# Mutations in a minibinder against the peptidase ImmA

The target was the Zn-dependent peptidase ImmA (M78 family) from Micrococcales.

Target sequence: MHSKENPQPTRTLSLASTSLTLPRGRAYDPFEHADALGIPVYVRRLRTANGRYFREYGEILLSDRLRARDLRLTLSHELGHAELLHPDDRPKHEKQADQFAAQNLICPDELADLYGWCRDERRIVAELGVTTTLFRSFILSRAA

Starting binder: SKDLEEARELMRRLEAGEIDEEEALIGLPEVSKKYNVDPKKLRKMFLAMEENGPEMTEEELEAAGNQ

Predicted complex (target, then binder):
């Protein structure tokens, strides 16, 4: 589910610019993010885990049982481990990975538009295509 | 060579369903440490075995590991 070729010069990764800037929210694609970072992603049979970052190889495994939404969410989380150079799975590292994922997966402007017609958290979470955990991570990072 | 045979055994267990890919990737660095071989090279050999099976010749594995 990776290696989308996008010939359009807009809304794509800007690797030649002054900064690596990726779109947030609905337009965010963690497979393109992994490609930009040079991190190989393999979709494989895993018995229990949804995904795992292997620091020894700089690689990510994702479970082949995941459907598109959960592949997207799981990869975003594992990229957090890769970007933040987490050496282990301590709870603070899991929280930081969730915050990394939430900051990419949720755009403040898109959330503000949803608040214009909805105050039900479960509906907002569904519309954003995330989990309650990721949504709450985003809210907490803004309130701090 | 013993490092290659242990890597083949991990691949055979993976194909047999005795371990999954996560378990194989936990085990592979241990083989690298045990025989003092480049872990990235051994990883490339392992990836080649996923495509071609564990019975690749040592010459084929060496070529894959040097890509």
């Amino acid at each position: 589910m990776h290696s989308k070729e996008n010939p359009q010069p807009t809304r794509t990764l800007s690797l030649a610019s002054t900064s690596l800037t990726l779109p947030r929210g609905r337009a965010y694609d963690p497979f393109e993010h992994a490609d930009a970072l040079g991190i190989p992603v393999y979709v494989r049979r895993l018995r229990t885990a949804n995904g795992r970052y292997f620091r020894e190889y700089g690689e990510i495994l994702l479970s082949d049982r995941l459907r598109a939404r959960d592949l997207r969410l799981t990869l975003s989380h594992e990229l957090g481990h890769a970007e933040l150079l987490h050496p282990d799975d301590r709870p603070k590292h899991e929280k930081q990975a969730d915050q990394f994922a939430a900051q990419n997966l949720i755009c403040p402007d898109e959330l503000a538009d949803l608040y214009g017609w909805c105050r039900d958290e479960r509906r907002i979470v569904a519309e954003l295509g995330v989990t309650t955990t990721l949504f709450r991570s985003f809210i907490l990072s803004r309130a701090a | 060579s013993k490092d290659l045979e242990e890597a083949r055994e991990l691949m055979r267990r993976l194909e047999a369903g005795e371990i999954d890919e996560e378990e194989a990737l936990i085990g592979l660095p241990e083989v690298s440490k045990k025989y003092n071989v480049d872990p990235k090279k051994l990883r490339k050999m392992f990836l080649a075995m996923e495509e071609n099976g564990p019975e690749m010749t040592e010459e084929e594995l060496e070529a894959a590991g040097n890509q």

All structures and outcomes were computational predictions, and binding was never measured.

## Lysine in place of Leu47

Binder Leu47, in helix 3, rested against target Tyr42. Lysine here scored about level with the starting design, which remained the baseline. It hydrogen-bonded to Tyr42 and formed a salt bridge with target Glu59, perhaps just offsetting the lost hydrophobic packing.

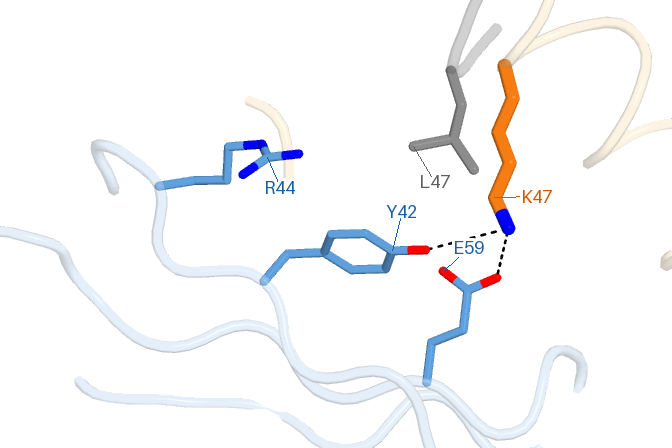
Lysine (orange) in place of Leu47 (gray), with target Tyr42, Arg44 and Glu59 in blue. In every panel, a dashed line is a polar contact in that particular model; the discussion ignores those that don't recur across predictions.

## Phenylalanine in place of Leu25

Leu25, in binder helix 2, lay against target Phe54 and Leu61. Phenylalanine was expected to hurt greatly. The mutant could not be placed reliably on the target, possibly because the ring was too bulky for this hydrophobic patch.

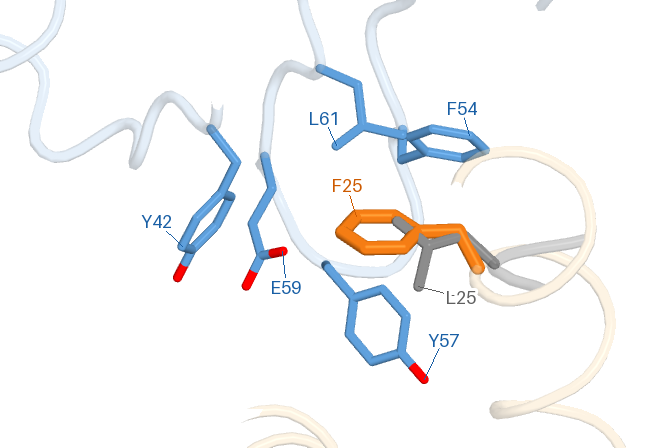
Phenylalanine in place of Leu25, with target Phe54, Tyr57 and Leu61.

## Leucine in place of Glu23

Glu23, also in helix 2, formed a salt bridge with target Arg47. The leucine mutant was inferior by the score. Leucine only grazed Arg47, while binder Glu18 lost its backbone hydrogen bond to that arginine and binder Asp20 its packing against target Leu46. The charge pair may have steadied the adjoining loop.

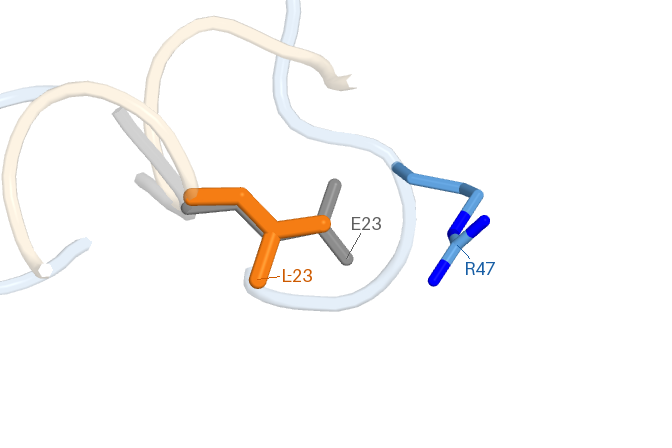
Leucine in place of Glu23, with target Arg47.

## Valine in place of Leu25

Valine shortened the binder side chain that met target Phe54 and Leu61. By the score, this mutant was far inferior, and no dependable binding arrangement emerged. Valine probably lacked the necessary reach, and its branching suits helices poorly.

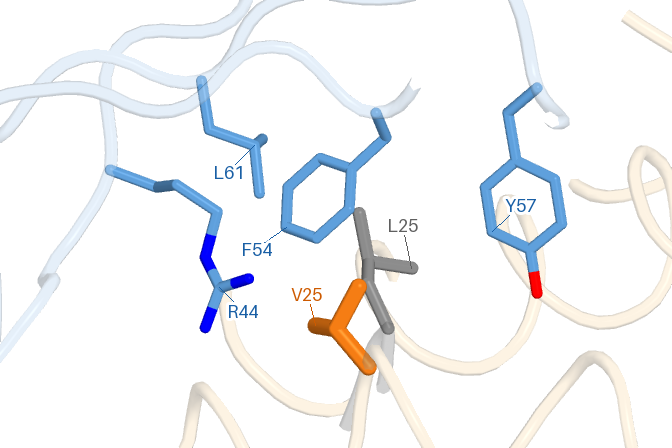
Valine in place of Leu25, with target Phe54, Tyr57 and Leu61.

## Proline in place of Glu21

Binder Glu21, early in helix 2, contacted target Arg44 and Leu61 and paired with the arginine's charge. Proline was expected to hurt severely. The complex became uncertain, perhaps because proline constrained the backbone and removed its amide hydrogen close to the target.

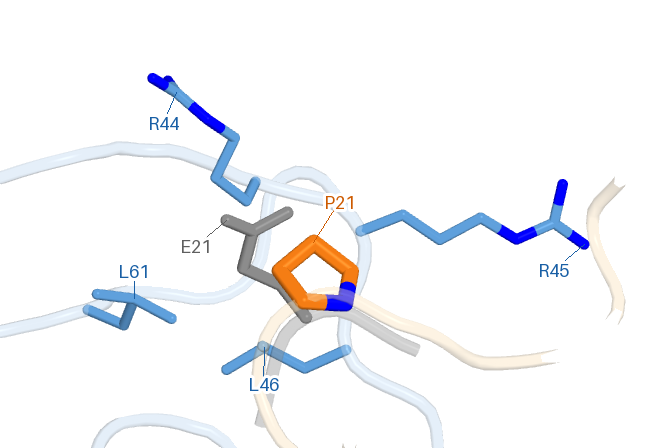
Proline in place of Glu21, with target Arg44, Arg45 and Leu61.

## Tryptophan in place of Glu18

Glu18, in the binder loop before helix 2, hydrogen-bonded through its backbone to target Arg47. The tryptophan mutant was superior by the score and became the baseline. Tryptophan hardly touched Arg47, so the contacts did not explain the gain.

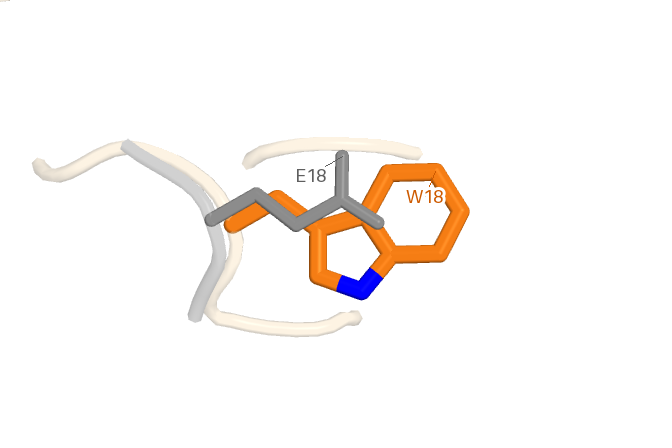
Tryptophan in place of Glu18, with no target residue near enough to draw.

## Valine in place of Lys40

Binder Lys40, in helix 3, brushed target Glu56 and Tyr57. The mutation to valine was expected to hurt. Valine kept no stable target contact, and the cost may have come from a weaker helix or lost attraction to Glu56.

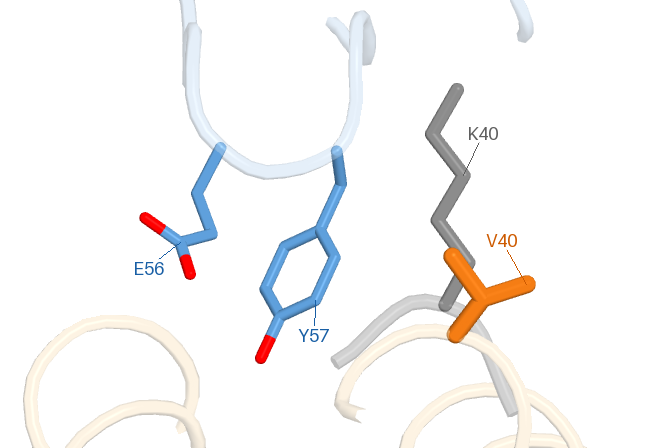
Valine in place of Lys40, with target Glu56 and Tyr57.

## Tryptophan in place of Gly17

Gly17, in the binder loop, lightly touched target Arg45 and Arg47. With tryptophan, the design was far inferior by the score and had no trustworthy placement. The loop may have needed glycine's small size or backbone freedom.

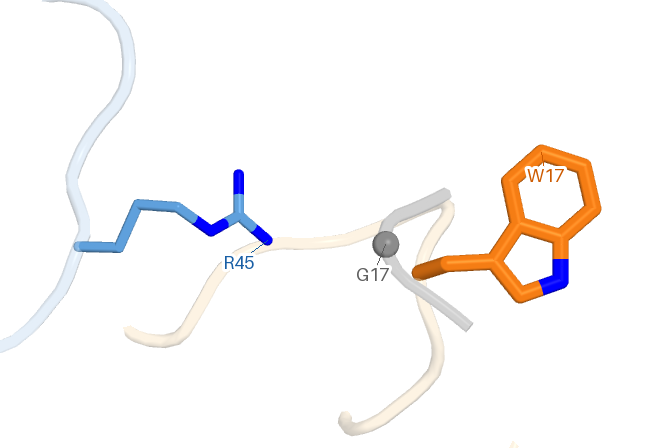
Tryptophan in place of Gly17, overlaid on the baseline pose, with target Arg45.

## Lysine in place of Asp20

Binder Asp20 lay along target Arg45, Leu46 and Arg47, hydrogen-bonding to the Arg47 backbone. Lysine at this loop position was expected to hurt badly. No reliable complex resulted, plausibly because lysine could not accept that bond and brought positive charge toward the arginines.

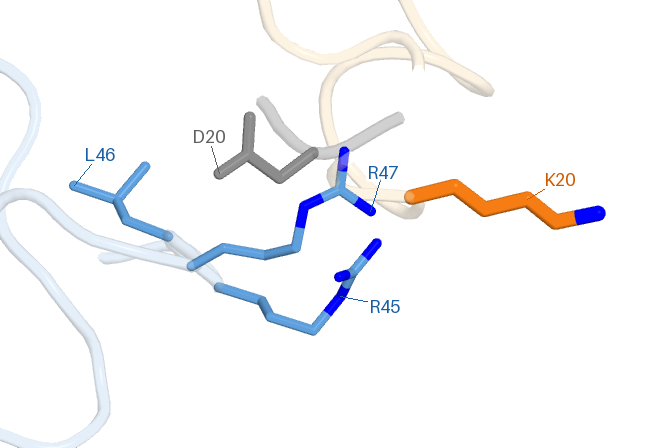
Lysine in place of Asp20, overlaid on the baseline pose, with target Arg45, Leu46 and Arg47.

## Tyrosine in place of Glu21

Tyrosine replaced the binder glutamate that touched target Leu61 and formed a salt bridge with target Arg44. The mutation was expected to help and joined Trp18 in the baseline. Tyrosine packed against both residues and made a backbone-to-backbone hydrogen bond with target Arg45, to which the backbone of binder Leu14 also gained a bond. These additions apparently outweighed the lost salt bridge.

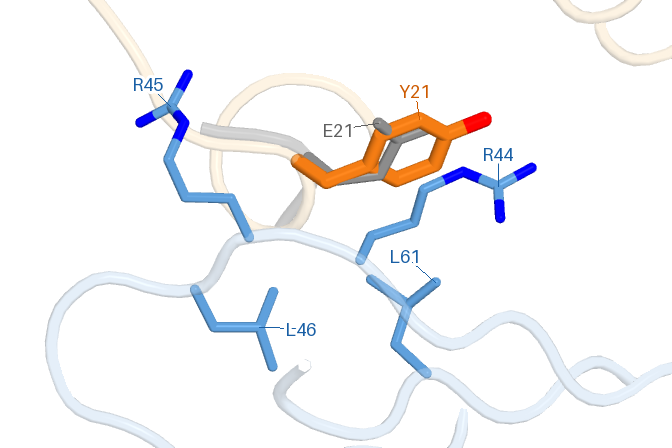
Tyrosine in place of Glu21, with target Arg44, Arg45 and Leu61.

## Leucine in place of Pro29

In the baseline, Pro29 of binder helix 2 met target Glu56 and Tyr57. Leucine proved superior by the score and was carried forward. It added packing against target Phe54 and a backbone hydrogen bond to Tyr57. Binder Leu25 gained packing and a backbone bond with Tyr57, and binder Ile26 reached Phe54. Replacing proline likely let the helix settle against this aromatic surface.

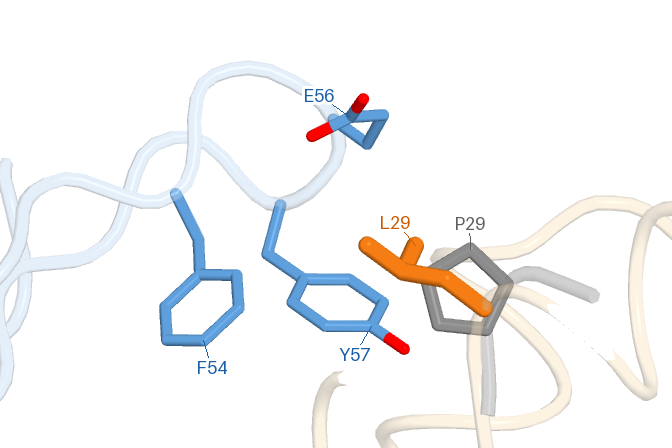
Leucine in place of Pro29, with target Phe54, Glu56 and Tyr57.

## Lysine in place of Arg12

Binder Arg12, in helix 1, had no lasting contact with the target. Lysine left the score essentially unchanged and was not kept. It too made no steady contact, consistent with a conservative change outside the interface.

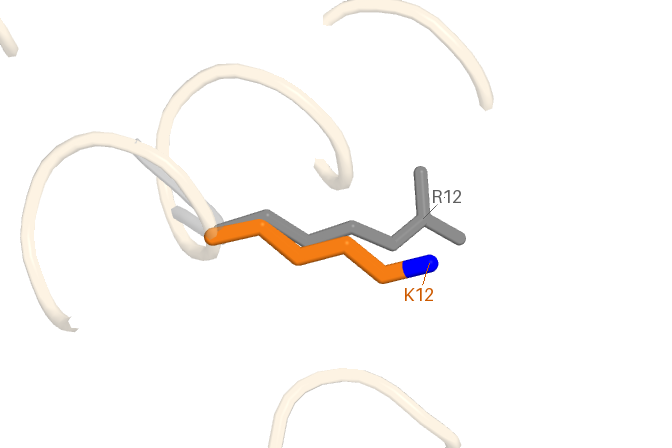
Lysine in place of Arg12, with no target residue near enough to draw.

## Valine in place of Ile19

The backbone of binder loop residue Ile19 hydrogen-bonded to target Arg45. Valine was expected neither to help nor to hurt, and isoleucine stayed. The bond persisted, presumably because it did not depend on side-chain length.

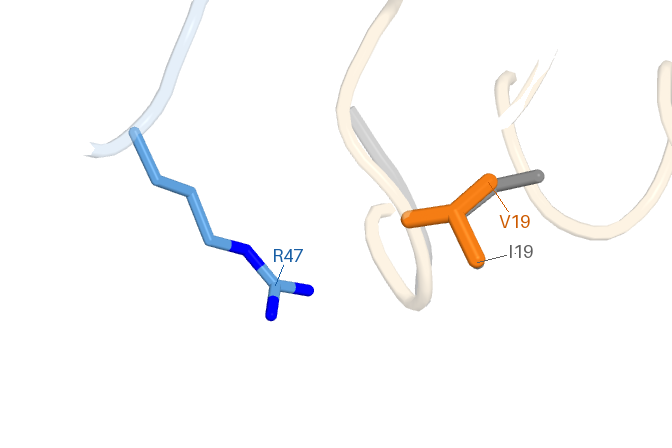
Valine in place of Ile19, with target Arg47.

## Tryptophan in place of Tyr21

Binder Tyr21 leaned on target Arg44 and Leu61 and bonded to the backbone of target Arg45. Tryptophan scored comparably and was not adopted. It kept the backbone bond and Arg44 contact but traded Leu61 packing for Arg45, while binder Leu25 lost its hydrogen bond to target Tyr57. The larger ring seemingly offered no net benefit.

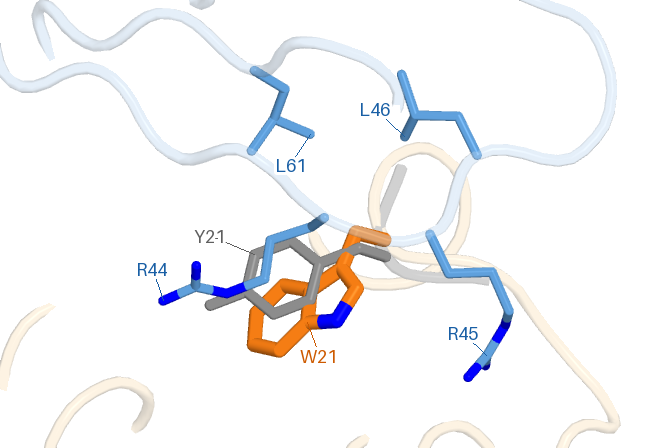
Tryptophan in place of Tyr21, with target Arg44, Arg45 and Leu61.

## Serine in place of Tyr21

Serine removed the binder ring that contacted target Arg44 and Leu61. The score hardly moved, and tyrosine remained. Serine lost Leu61 but retained Arg44 packing and the backbone bond to target Arg45. That bond, shared by tyrosine, tryptophan and serine but absent with glutamate, probably mattered more than size.

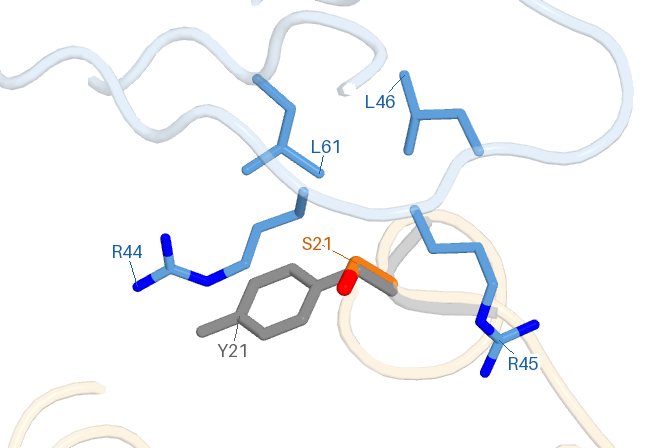
Serine in place of Tyr21, with target Arg44, Arg45 and Leu61.

## Serine in place of Arg43

Binder Arg43, in helix 3, pressed against target Tyr57 and Glu59 and formed a salt bridge with the latter. Serine was inferior by the score. It still touched Tyr57 and hydrogen-bonded to Glu59, suggesting that a neutral bond could not replace the charge pair.

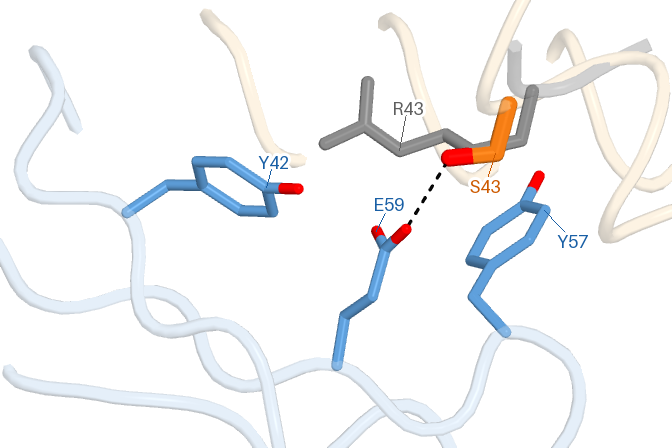
Serine in place of Arg43, with target Tyr42, Tyr57 and Glu59.

## Proline in place of Glu50

Glu50, further along binder helix 3, made a salt bridge with target Arg44. Proline was expected to hurt. It held no stable target contact, and binder Pro39 lost its packing against target Tyr57. Both the missing charge and helix distortion could have contributed.

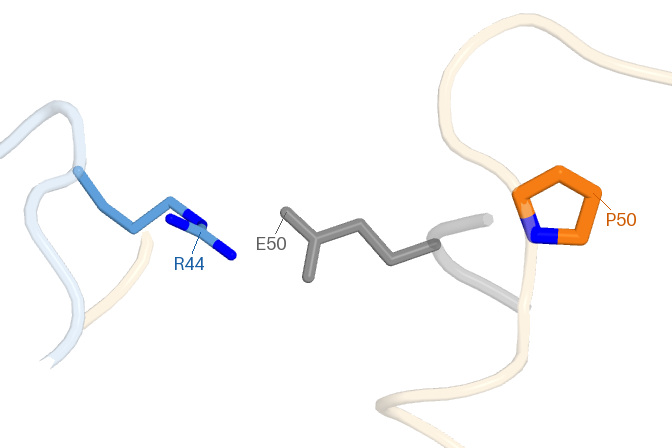
Proline in place of Glu50, with target Arg44.

## Phenylalanine in place of Leu29

Binder Leu29 contacted target Phe54, Glu56 and Tyr57, with a backbone hydrogen bond to Tyr57. The phenylalanine mutant roughly matched the baseline, which was retained. Its ring missed Phe54, and binder Pro39 lost contact with Tyr57, but the preserved bond and remaining packing apparently sufficed.

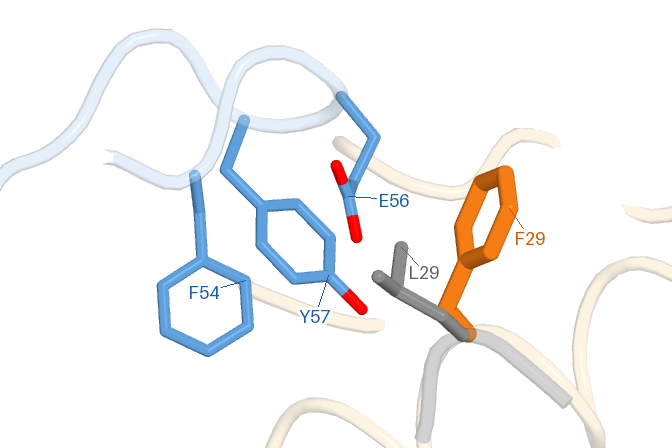
Phenylalanine in place of Leu29, with target Phe54, Glu56 and Tyr57.

## Phenylalanine in place of Leu25 on the updated baseline

Binder Leu25 now sat against target Phe54 and Tyr57, its backbone bonded to Tyr57. Phenylalanine was again far inferior by the score. It kept these contacts and added target Leu61, so the contacts did not account for the drop. Together with the valine mutant, this suggested a need for leucine's shape.

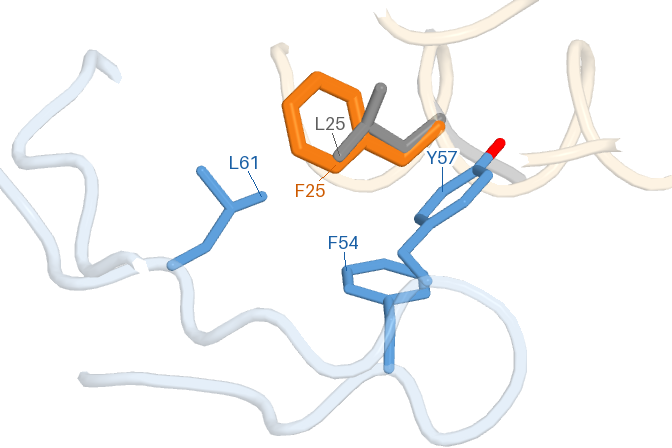
Phenylalanine in place of Leu25, with target Phe54, Tyr57 and Leu61.

## Final design

The best design carried tryptophan in place of Glu18, tyrosine in place of Glu21 and leucine in place of Pro29. It was far superior to the start by the score, and its interface was confidently predicted.

Final sequence: SKDLEEARELMRRLEAGWIDYEEALIGLLEVSKKYNVDPKKLRKMFLAMEENGPEMTEEELEAAGNQ

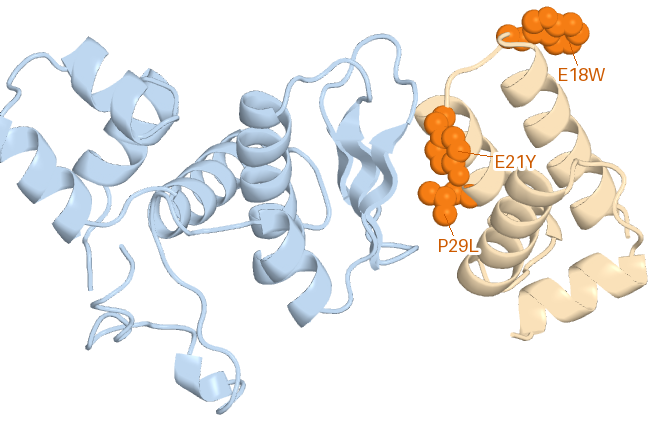
The final complex, with the target pale blue, the binder pale orange and the mutated side chains as orange spheres.

## What the predictions favored

Along target Arg45 to Arg47, the predictions favored backbone hydrogen bonds from binder positions 17 to 19 and 21, with glycine at 17, tryptophan at 18 and aspartate at 20. Position 19 accepted isoleucine or valine, and 21 accepted tyrosine, tryptophan or serine.

Around target Phe54 and Tyr57, they favored a hydrophobic face on binder helix 2, with leucine at 25 and leucine or phenylalanine at 29, alongside Ile26. Complementary charges also appeared useful: binder Glu23 for target Arg47 (a pairing seen in the starting design), binder Arg43 for target Glu59, and binder Glu50 for target Arg44. Binder Glu22 paired with target Arg52 but was never varied. In binder helix 3, lysine was preferred to valine at 40, while leucine or lysine served at 47.

The predictions disfavored removing the charges at binder positions 23, 40, 43 and 50. They weighed most heavily against tryptophan at 17, lysine at 20, proline at 21, and phenylalanine or valine at 25.